The target is YLR179C from Saccharomyces cerevisiae: MSSAIVAKLNKEDIIKDTVKDLAFEILGELSVSYVDSDDIKLGNPMPMEATQAAPTIKFTPFDKSQLSAEDKLALLMTDPDAPSRTEHKWSEVCHYIITDIPVEYGPGGDIAISGKGVVRNNYIGPGPPKNSGYHRYVFFLCKQPKGADSSTFTKVENIISWGYGTPGAGAYDYIKENNLQLVGANYYMVENTTVDFNYDM

The starting antibody Fv, with heavy (HC) and light (LC) chains each numbered sequentially: VH: QVQLVQSGAEVKKPGSSVKVSCKASGYTFTQYYMHWVRQAPGQGLEWIGAINPDSGNTAYNQKFQGRATITADKSTSTAYMELSSLRSEDTAVYYCAKDFYGGYRGFDHWGQGTLVTVSS VL: QIQLTQSPSSLSASVGDRVTITCSASSSVRYMYWYQQKPGKAPKAWIYYAYNRAYGVPSRFSGSGSGTDYTLTISSLQPEDFATYYCQQYWRYPLTFGGGTKVEIK

Structure prediction before any mutation:
Amino acid sequence: MSSAIVAKLNKEDIIKDTVKDLAFEILGELSVSYVDSDDIKLGNPMPMEATQAAPTIKFTPFDKSQLSAEDKLALLMTDPDAPSRTEHKWSEVCHYIITDIPVEYGPGGDIAISGKGVVRNNYIGPGPPKNSGYHRYVFFLCKQPKGADSSTFTKVENIISWGYGTPGAGAYDYIKENNLQLVGANYYMVENTTVDFNYDM
Amino acid sequence: QVQLVQSGAEVKKPGSSVKVSCKASGYTFTQYYMHWVRQAPGQGLEWIGAINPDSGNTAYNQKFQGRATITADKSTSTAYMELSSLRSEDTAVYYCAKDFYGGYRGFDHWGQGTLVTVSS
Amino acid sequence: QIQLTQSPSSLSASVGDRVTITCSASSSVRYMYWYQQKPGKAPKAWIYYAYNRAYGVPSRFSGSGSGTDYTLTISSLQPEDFATYYCQQYWRYPLTFGGGTKVEIK
């Protein structure tokens, strides 16, 4: 379960490109689903138009004992492939930040991520440039430091390079700077195949 | 680093045509729509239309359909807007504007503007 | 087409004032965009996706809203902020702008 997730993230260079040298342990399954679509499954392609509204996000720990009731979680969404997989001058693009998500289990043993906590940066749906190929859209779930005052977390005031001003900066820098612990990941891929000047986005 | 440099001011008579150019640099010209917007003296902004420089496909504000022609030359990274059958109310500053990075909508860079004066 | 109504069309304010500009769309849009324009100059990108400040935009500017109702707020007006501000929708073609809000010194 954990090893299969890590193997897929390695194979698709998610770890090399976005996690880098962060220590991490995947503690569960991060579920991301969109209206009228199946849950995303580690790197599946998604139609751009299906991803424009904020998704439903849930986390199912492999072992509930690894999260306590006092823990708070943070959700991050990033695009490391800006403007493309081979050109990174605008990477990473910040798509979503939620902090202070409580560890509260629903009937199915999952934790509701979306709709909980404090939205720091509103969801921005995938919008890769035409002719840029597939972009990876990566979700990270992190455990916040115990007792942390989230009002002191980095304010991301621009989506380009997460506002750090350095091409390639993004989720790694945010996680490291705020002492977050990476515990879950998922991703999907989007390319822009929309008809020119299409009204239905 | 991104720059949009437009051609110089023009004085035209009613009934004639004008063609304004917009040379792009500092990004991949074919990856982003190019828009044309005008602003009459003392007035607001009005969208004329746009082009996908890669495909050559265009969209126009219906107000300008049949009078405006937007084109692009990939080899010179230059977009053009031609407006025909000019009238005095076409006197305006004409701007080109680039789509925002990442396919996310909005204009992130504007040309300096080209004043077109239509006078009898 | 989607019409955008900005309010007010103009306002006078003093340095240090909190200024709020509204933009109402005739139907729901996903995001609102804001531009600043000074006399004789091209518009500048100011706020993207309702809340994102463009490069170099001071933190006293913030955008908010969803659906049909959006705001641009200047928390403490500075001398360099006197300009005309335009909202724009890019949800549906034809793209449309608000009529502008001119912010003047009192």
């Amino acid at each position: 379960m954990s090893s299969a997730i890590v193997a897929k993230l390695n194979k698709e260079d998610i770890i090399k490109d976005t996690v880098k040298d962060l220590a991490f342990e995947i503690l569960g399954e991060l579920s991301v689903s969109y209206v009228d679509s199946d849950d995303i499954k580690l790197g599946n392609p998604m139609p751009m138009e299906a991803t424009q509204a904020a998704p439903t996000i849930k986390f199912t720990p492999f072992d509930k004992s690894q999260l306590s009731a006092e823990d708070k979680l943070a959700l991050l969404m990033t695009d490391p492939d800006a403007p493309s997989r081979t050109e990174h001058k605008w990477s990473e693009v910040c798509h979503y930040i939620i902090t202070d998500i409580p560890v509260e289990y629903g009937p199915g043993g999952d934790i509701a991520i979306s709709g909980k906590g404090v939205v720091r940066n509103n969801y921005i749906g995938p919008g890769p440039p035409k002719n840029s190929g597939y972009h990876r859209y990566v979700f990270f779930l992190c455990k916040q430091p115990k007792g942390a005052d989230s009002s002191t977390f980095t304010k991301v005031e621009n989506i380009i390079s997460w506002g750090y001003g350095t091409p390639g900066a993004g989720a790694y820098d945010y996680i490291k700077e705020n002492n977050l612990q990476l515990v879950g990941a998922n991703y999907y891929m989007v390319e822009n195949t929309t008809v020119d000047f299409n009204y239905d986005m | 680093q991104v720059q949009l440099v437009q051609s110089g001011a023009e004085v035209k008579k009613p009934g004639s045509s004008v063609k304004v150019s917009c040379k792009a640099s500092g990004y991949t010209f074919t990856q982003y729509y190019m828009h044309w917007v005008r602003q009459a003296p003392g007035q607001g902004l009005e969208w004329i239309g746009a082009i996908n420089p890669d495909s050559g496909n265009t969209a126009y504000n219906q107000k300008f359909q049949g009078r405006a022609t937007i084109t692009a030359d990939k080899s010179t990274s230059t977009a053009y807007m031609e407006l025909s059958s000019l009238r005095s109310e076409d006197t305006a500053v004409y701007y080109c504007a680039k789509d925002f990075y990442g396919g996310y909508r909005g204009f992130d860079h504007w040309g300096q503007g080209t004043l077109v004066t239509v006078s009898s | 087409q989607i019409q955008l109504t900005q309010s007010p069309s103009s306002l006078s304010a003093s340095v240090g004032d909190r200024v709020t500009i509204t933009c109402s769309a005739s139907s729901s849009v996903r995001y609102m965009y804001w531009y600043q324009q000074k006399p004789g100059k091209a518009p500048k990108a100011w706020i993207y996706y309702a809340y994102n400040r463009a490069y170099g935009v001071p933190s006293r500017f913030s955008g908010s809203g969803s659906g049909t109702d959006y705001t641009l707020t200047i928390s403490s007006l500075q001398p360099e902020d006197f300009a005309t501000y335009y909202c724009q929708q890019y949800w549906r073609y034809p793209l449309t702008f608000g009529g502008g809000t001119k912010v003047e010194i009192k």

All structures and binding changes here came from computation, not experiment.

## Round 1: HC 104

The first mutation was Y to Q at HC position 104, where tyrosine touched target H95, I124, P126 and G127. Our model estimated that binding stayed about the same. Glutamine kept I124 and hydrogen-bonded to the target's G125 backbone, suggesting the ring was dispensable.

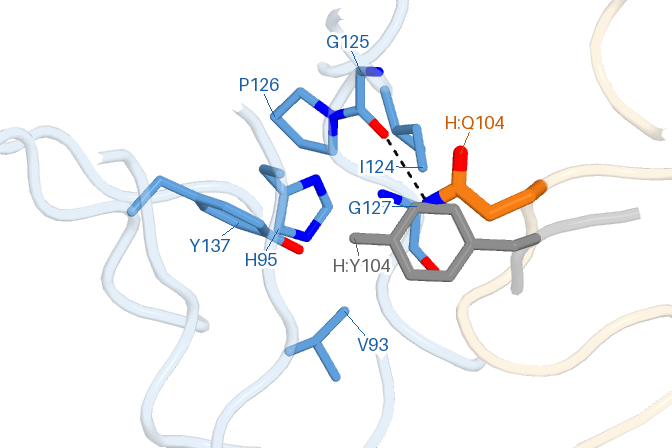
HC Y104 (gray) to Q (orange), with target residues including H95, I124 and G125 in blue. In every panel, a dashed line is a polar contact in that particular model; the description keeps to bonds found in a majority of the models.

## Round 2: HC 104

Y to H at HC position 104 replaced the same tyrosine, which hydrogen-bonded to target H95. Once histidine was introduced, the predicted interaction was essentially unaltered. It formed hydrogen bonds with target Q52, Y199 and the G125 and P126 backbones, apparently an even trade.

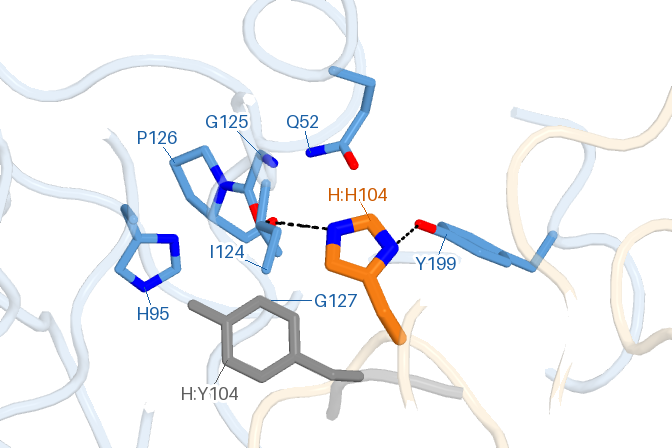
HC Y104 to H, with target Q52, H95, G125, P126 and Y199.

## Round 3: LC 52

N to H at LC position 52 changed a residue that only grazed target I124 and E157 through I159. The predicted shift in binding: essentially none. Histidine rested against target N121 and I159, but these contacts seemed to add little.

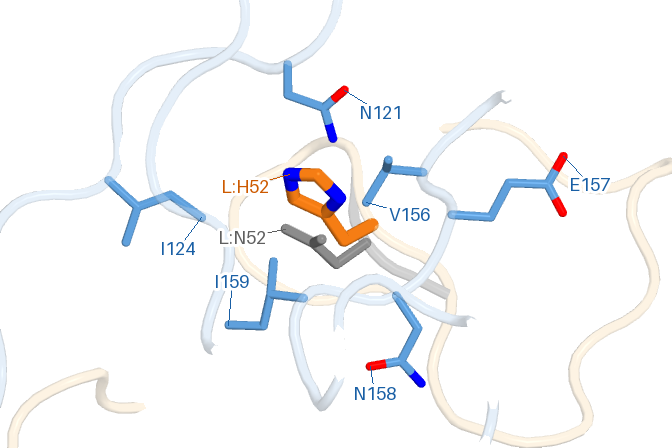
LC N52 to H, with target N121, I124 and I159.

## Round 4: HC 104

Y to E at HC position 104 removed the ring lying against target H95, I124, P126 and G127. Our model estimated that this boosted binding, and the variant became the template for subsequent mutations. Glutamate merely brushed target M201, so its contacts did not explain why it outperformed glutamine and histidine.

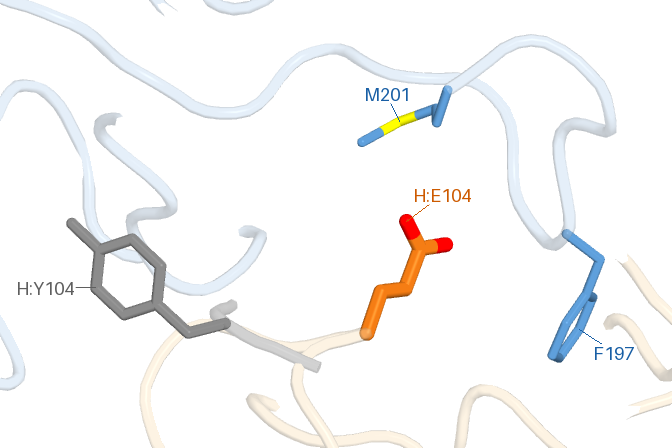
HC Y104 to E, with target F197 and M201 and the old binder overlaid on the new pose.

## Round 5: HC 103

G to I at HC position 103 added bulk where glycine scarcely reached target G127. With isoleucine in place, the modelled interaction remained about as strong. It touched target M48, K130, T194 and M201, but HC F100 and Y101 lost target I159 and I160 respectively, possibly cancelling any gain.

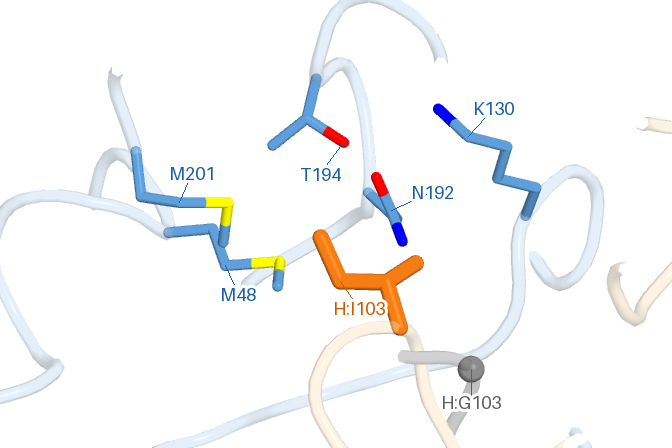
HC G103 to I, with target M48, K130, T194 and M201.

## Round 6: LC 51

Y to T at LC position 51 removed a ring resting on target N122. The net effect on predicted binding was negligible. Threonine hydrogen-bonded to that same asparagine, which seemed to accept either kind of contact.

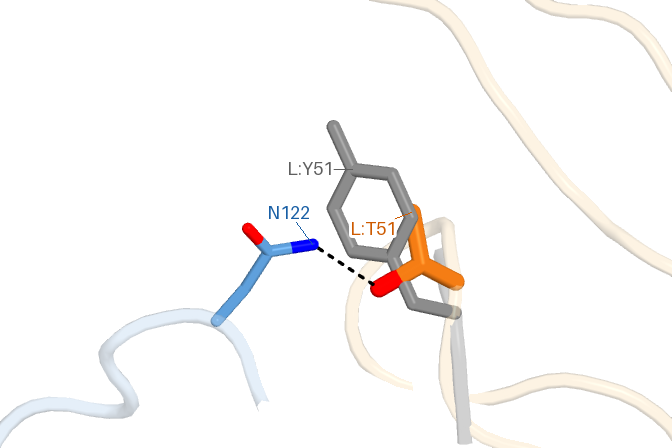
LC Y51 to T, with target N122.

## Round 7: HC 103

G to V at HC position 103 again replaced the glycine near target G127. Our model estimated stronger binding, making this the template. Valine nestled against target M48, Q52, G127 and M201. One carbon smaller than isoleucine, it probably fitted better beside Q52 and G127.

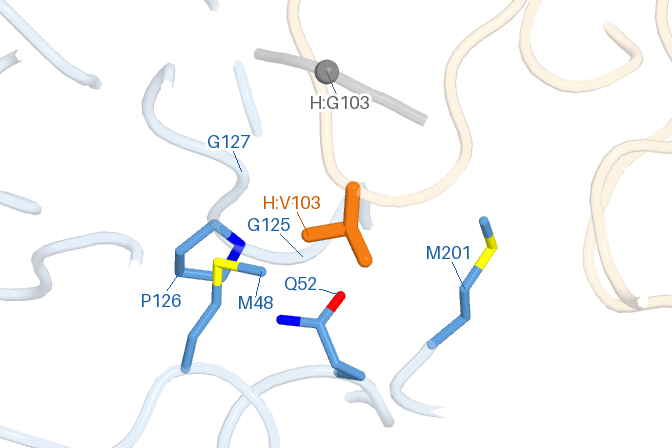
HC G103 to V, with target M48, Q52, G127 and M201 and the old binder overlaid on the new pose.

## Round 8: HC 103

V to Q at HC position 103 put a polar side chain where valine met target M48, Q52, G127 and M201. Once it was introduced, the predicted interaction weakened, so valine stayed. Glutamine gave up those contacts for target K130, consistent with a preference for something compact and nonpolar.

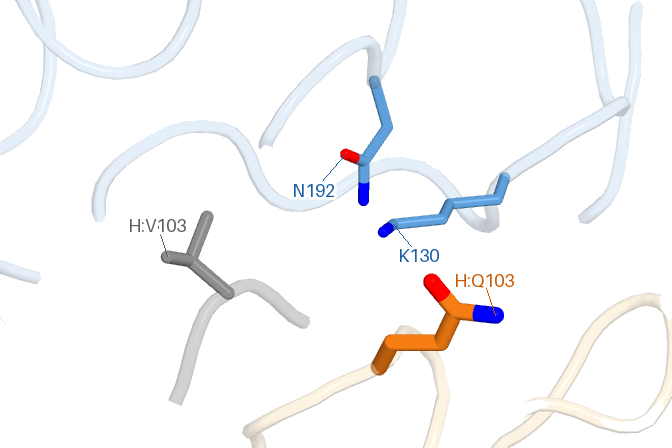
HC V103 to Q, with target K130 and N192 and the old binder overlaid on the new pose.

## Round 9: LC 49 and 91

This round paired Y to F at LC position 49 with W to F at LC position 91. The tyrosine lay against target I124 and I159, while the tryptophan skimmed target M201. The computed result for binding: little movement either way. LC F49 retained both isoleucines, suggesting the hydroxyl was unnecessary, and LC F91 only grazed target Y199.

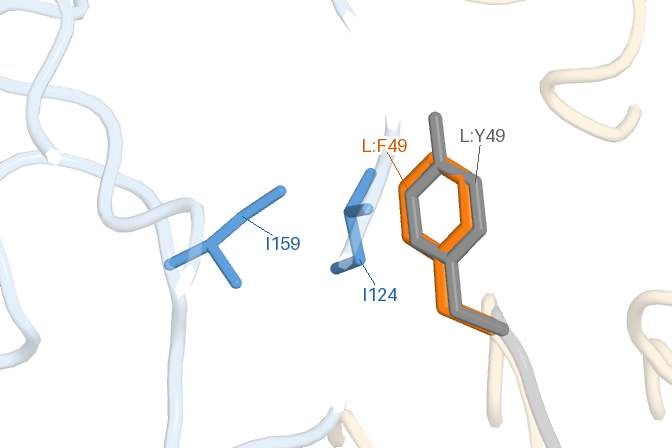
LC Y49 to F, with target I124 and I159.

## Round 10: HC 32 and 52

Y to F at HC position 32 came with N to Y at HC position 52. The original tyrosine touched target P129, and the asparagine hydrogen-bonded to target D196. Our model estimated that the pair greatly diminished binding. No reliable pose emerged from which to read contacts. A bulky ring may have disrupted the hydrogen bonds around D196, but neither mutation was tested alone.

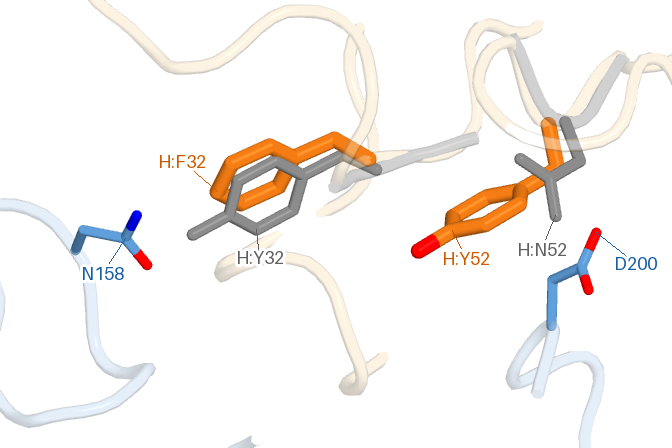
HC Y32 to F and N52 to Y, with target N158 and D200 and the old binder overlaid on the new pose.

## Round 11: HC 31 and LC 91

Q to S at HC position 31 accompanied W to H at LC position 91. Glutamine contacted target P129 and the K130 backbone; tryptophan hardly reached target M201. Once both were introduced, the predicted interaction strengthened slightly, and the pair entered the template. Serine hydrogen-bonded to the K130 backbone, while histidine remained marginal at M201. The contacts offered no clear explanation, and neither mutation could be credited alone.

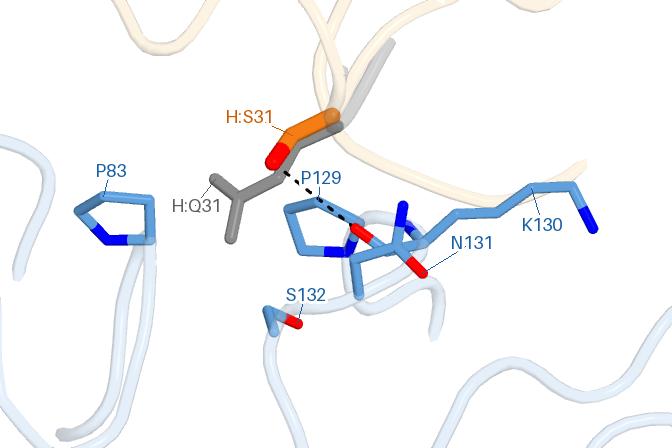
HC Q31 to S, with target P129, K130 and N131.

## Round 12: LC 30

R to H at LC position 30 replaced an arginine leaning on target Q52. The direction of predicted binding was downward. Histidine instead hydrogen-bonded to the target's M201 backbone. Arginine's reach or charge may have suited this spot better.

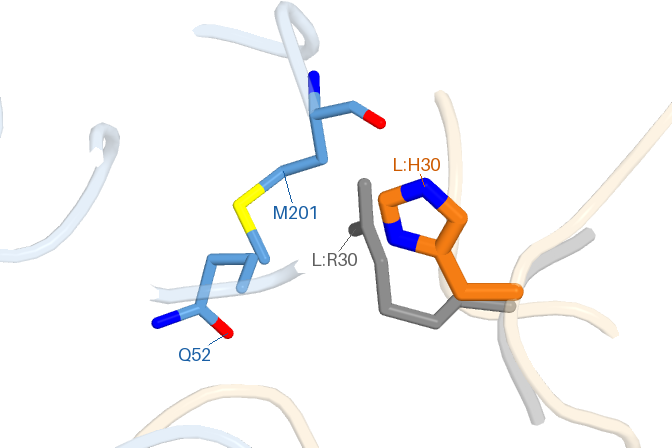
LC R30 to H, with target Q52 and M201.

## Round 13: LC 53

R to N at LC position 53 changed the residue salt-bridged to target E157. Our model estimated that this reduced binding. Asparagine made only a backbone-to-backbone hydrogen bond with E157, probably a poor substitute for paired charges.

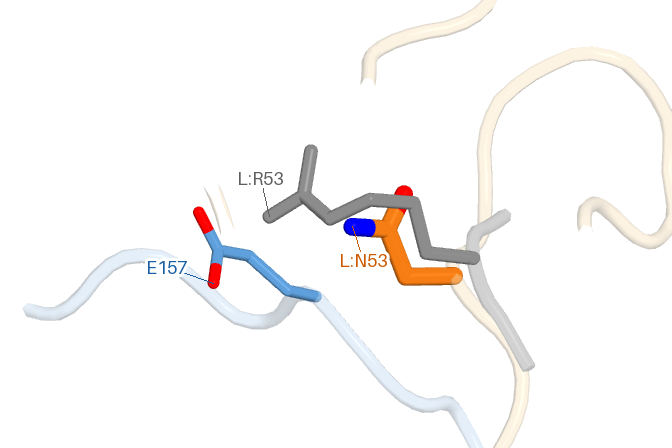
LC R53 to N, with target E157.

## Round 14: HC 101

Y to L at HC position 101 replaced a tyrosine that hydrogen-bonded to target D79 and pressed against V93 and P129. With leucine introduced, the modelled interaction weakened. Leucine touched target W90 instead, likely because it lacked the ring and hydroxyl needed to reach the earlier partners.

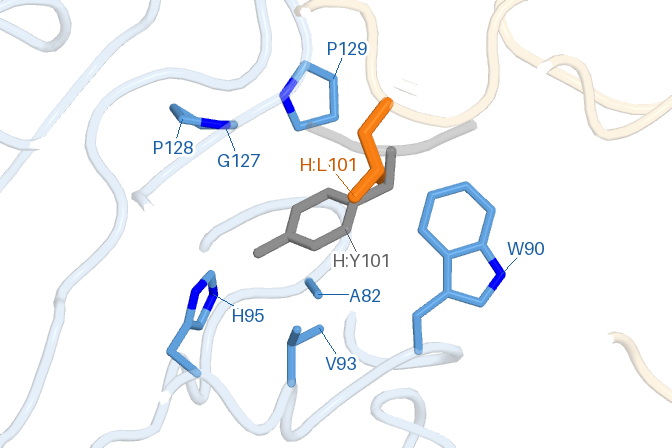
HC Y101 to L, with target W90, V93 and P129.

## The resulting design

The best design overall was the round 11 template: VH: QVQLVQSGAEVKKPGSSVKVSCKASGYTFTSYYMHWVRQAPGQGLEWIGAINPDSGNTAYNQKFQGRATITADKSTSTAYMELSSLRSEDTAVYYCAKDFYGVERGFDHWGQGTLVTVSS VL: QIQLTQSPSSLSASVGDRVTITCSASSSVRYMYWYQQKPGKAPKAWIYYAYNRAYGVPSRFSGSGSGTDYTLTISSLQPEDFATYYCQQYHRYPLTFGGGTKVEIK

It carried Q to S at HC position 31, G to V at HC position 103, Y to E at HC position 104 and W to H at LC position 91. Its predicted binding was far better than the starting design's, with moderate confidence in the modelled interface.

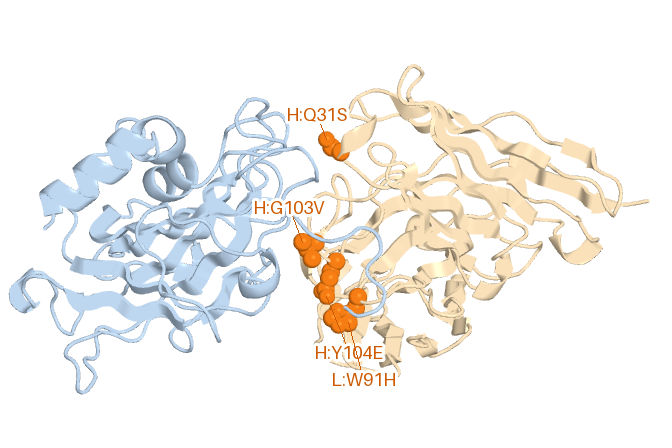
The final complex, with the target pale blue, the binder pale orange and the mutated side chains as orange spheres.

Against this target, the predictions favored tyrosine at HC 101 for target D79, V93 and P129, and compact, nonpolar valine at HC 103 beside target M48 and Q52. They also favored arginines at LC 53 for target E157 and LC 30 for target Q52, plus glutamate at HC 104 for unclear reasons. LC 49, 51 and 52 tolerated the substitutions tried.

The modelled interface also rested on hydrogen bonds from HC Y33, N52, S55 and N57 to target D196, and on HC Y33, A50, A59 and LC Y93 surrounding target F197, though none was varied alone. The predictions argued against glutamine at HC 103, leucine at HC 101, giving up either LC arginine, and combining phenylalanine at HC 32 with tyrosine at HC 52.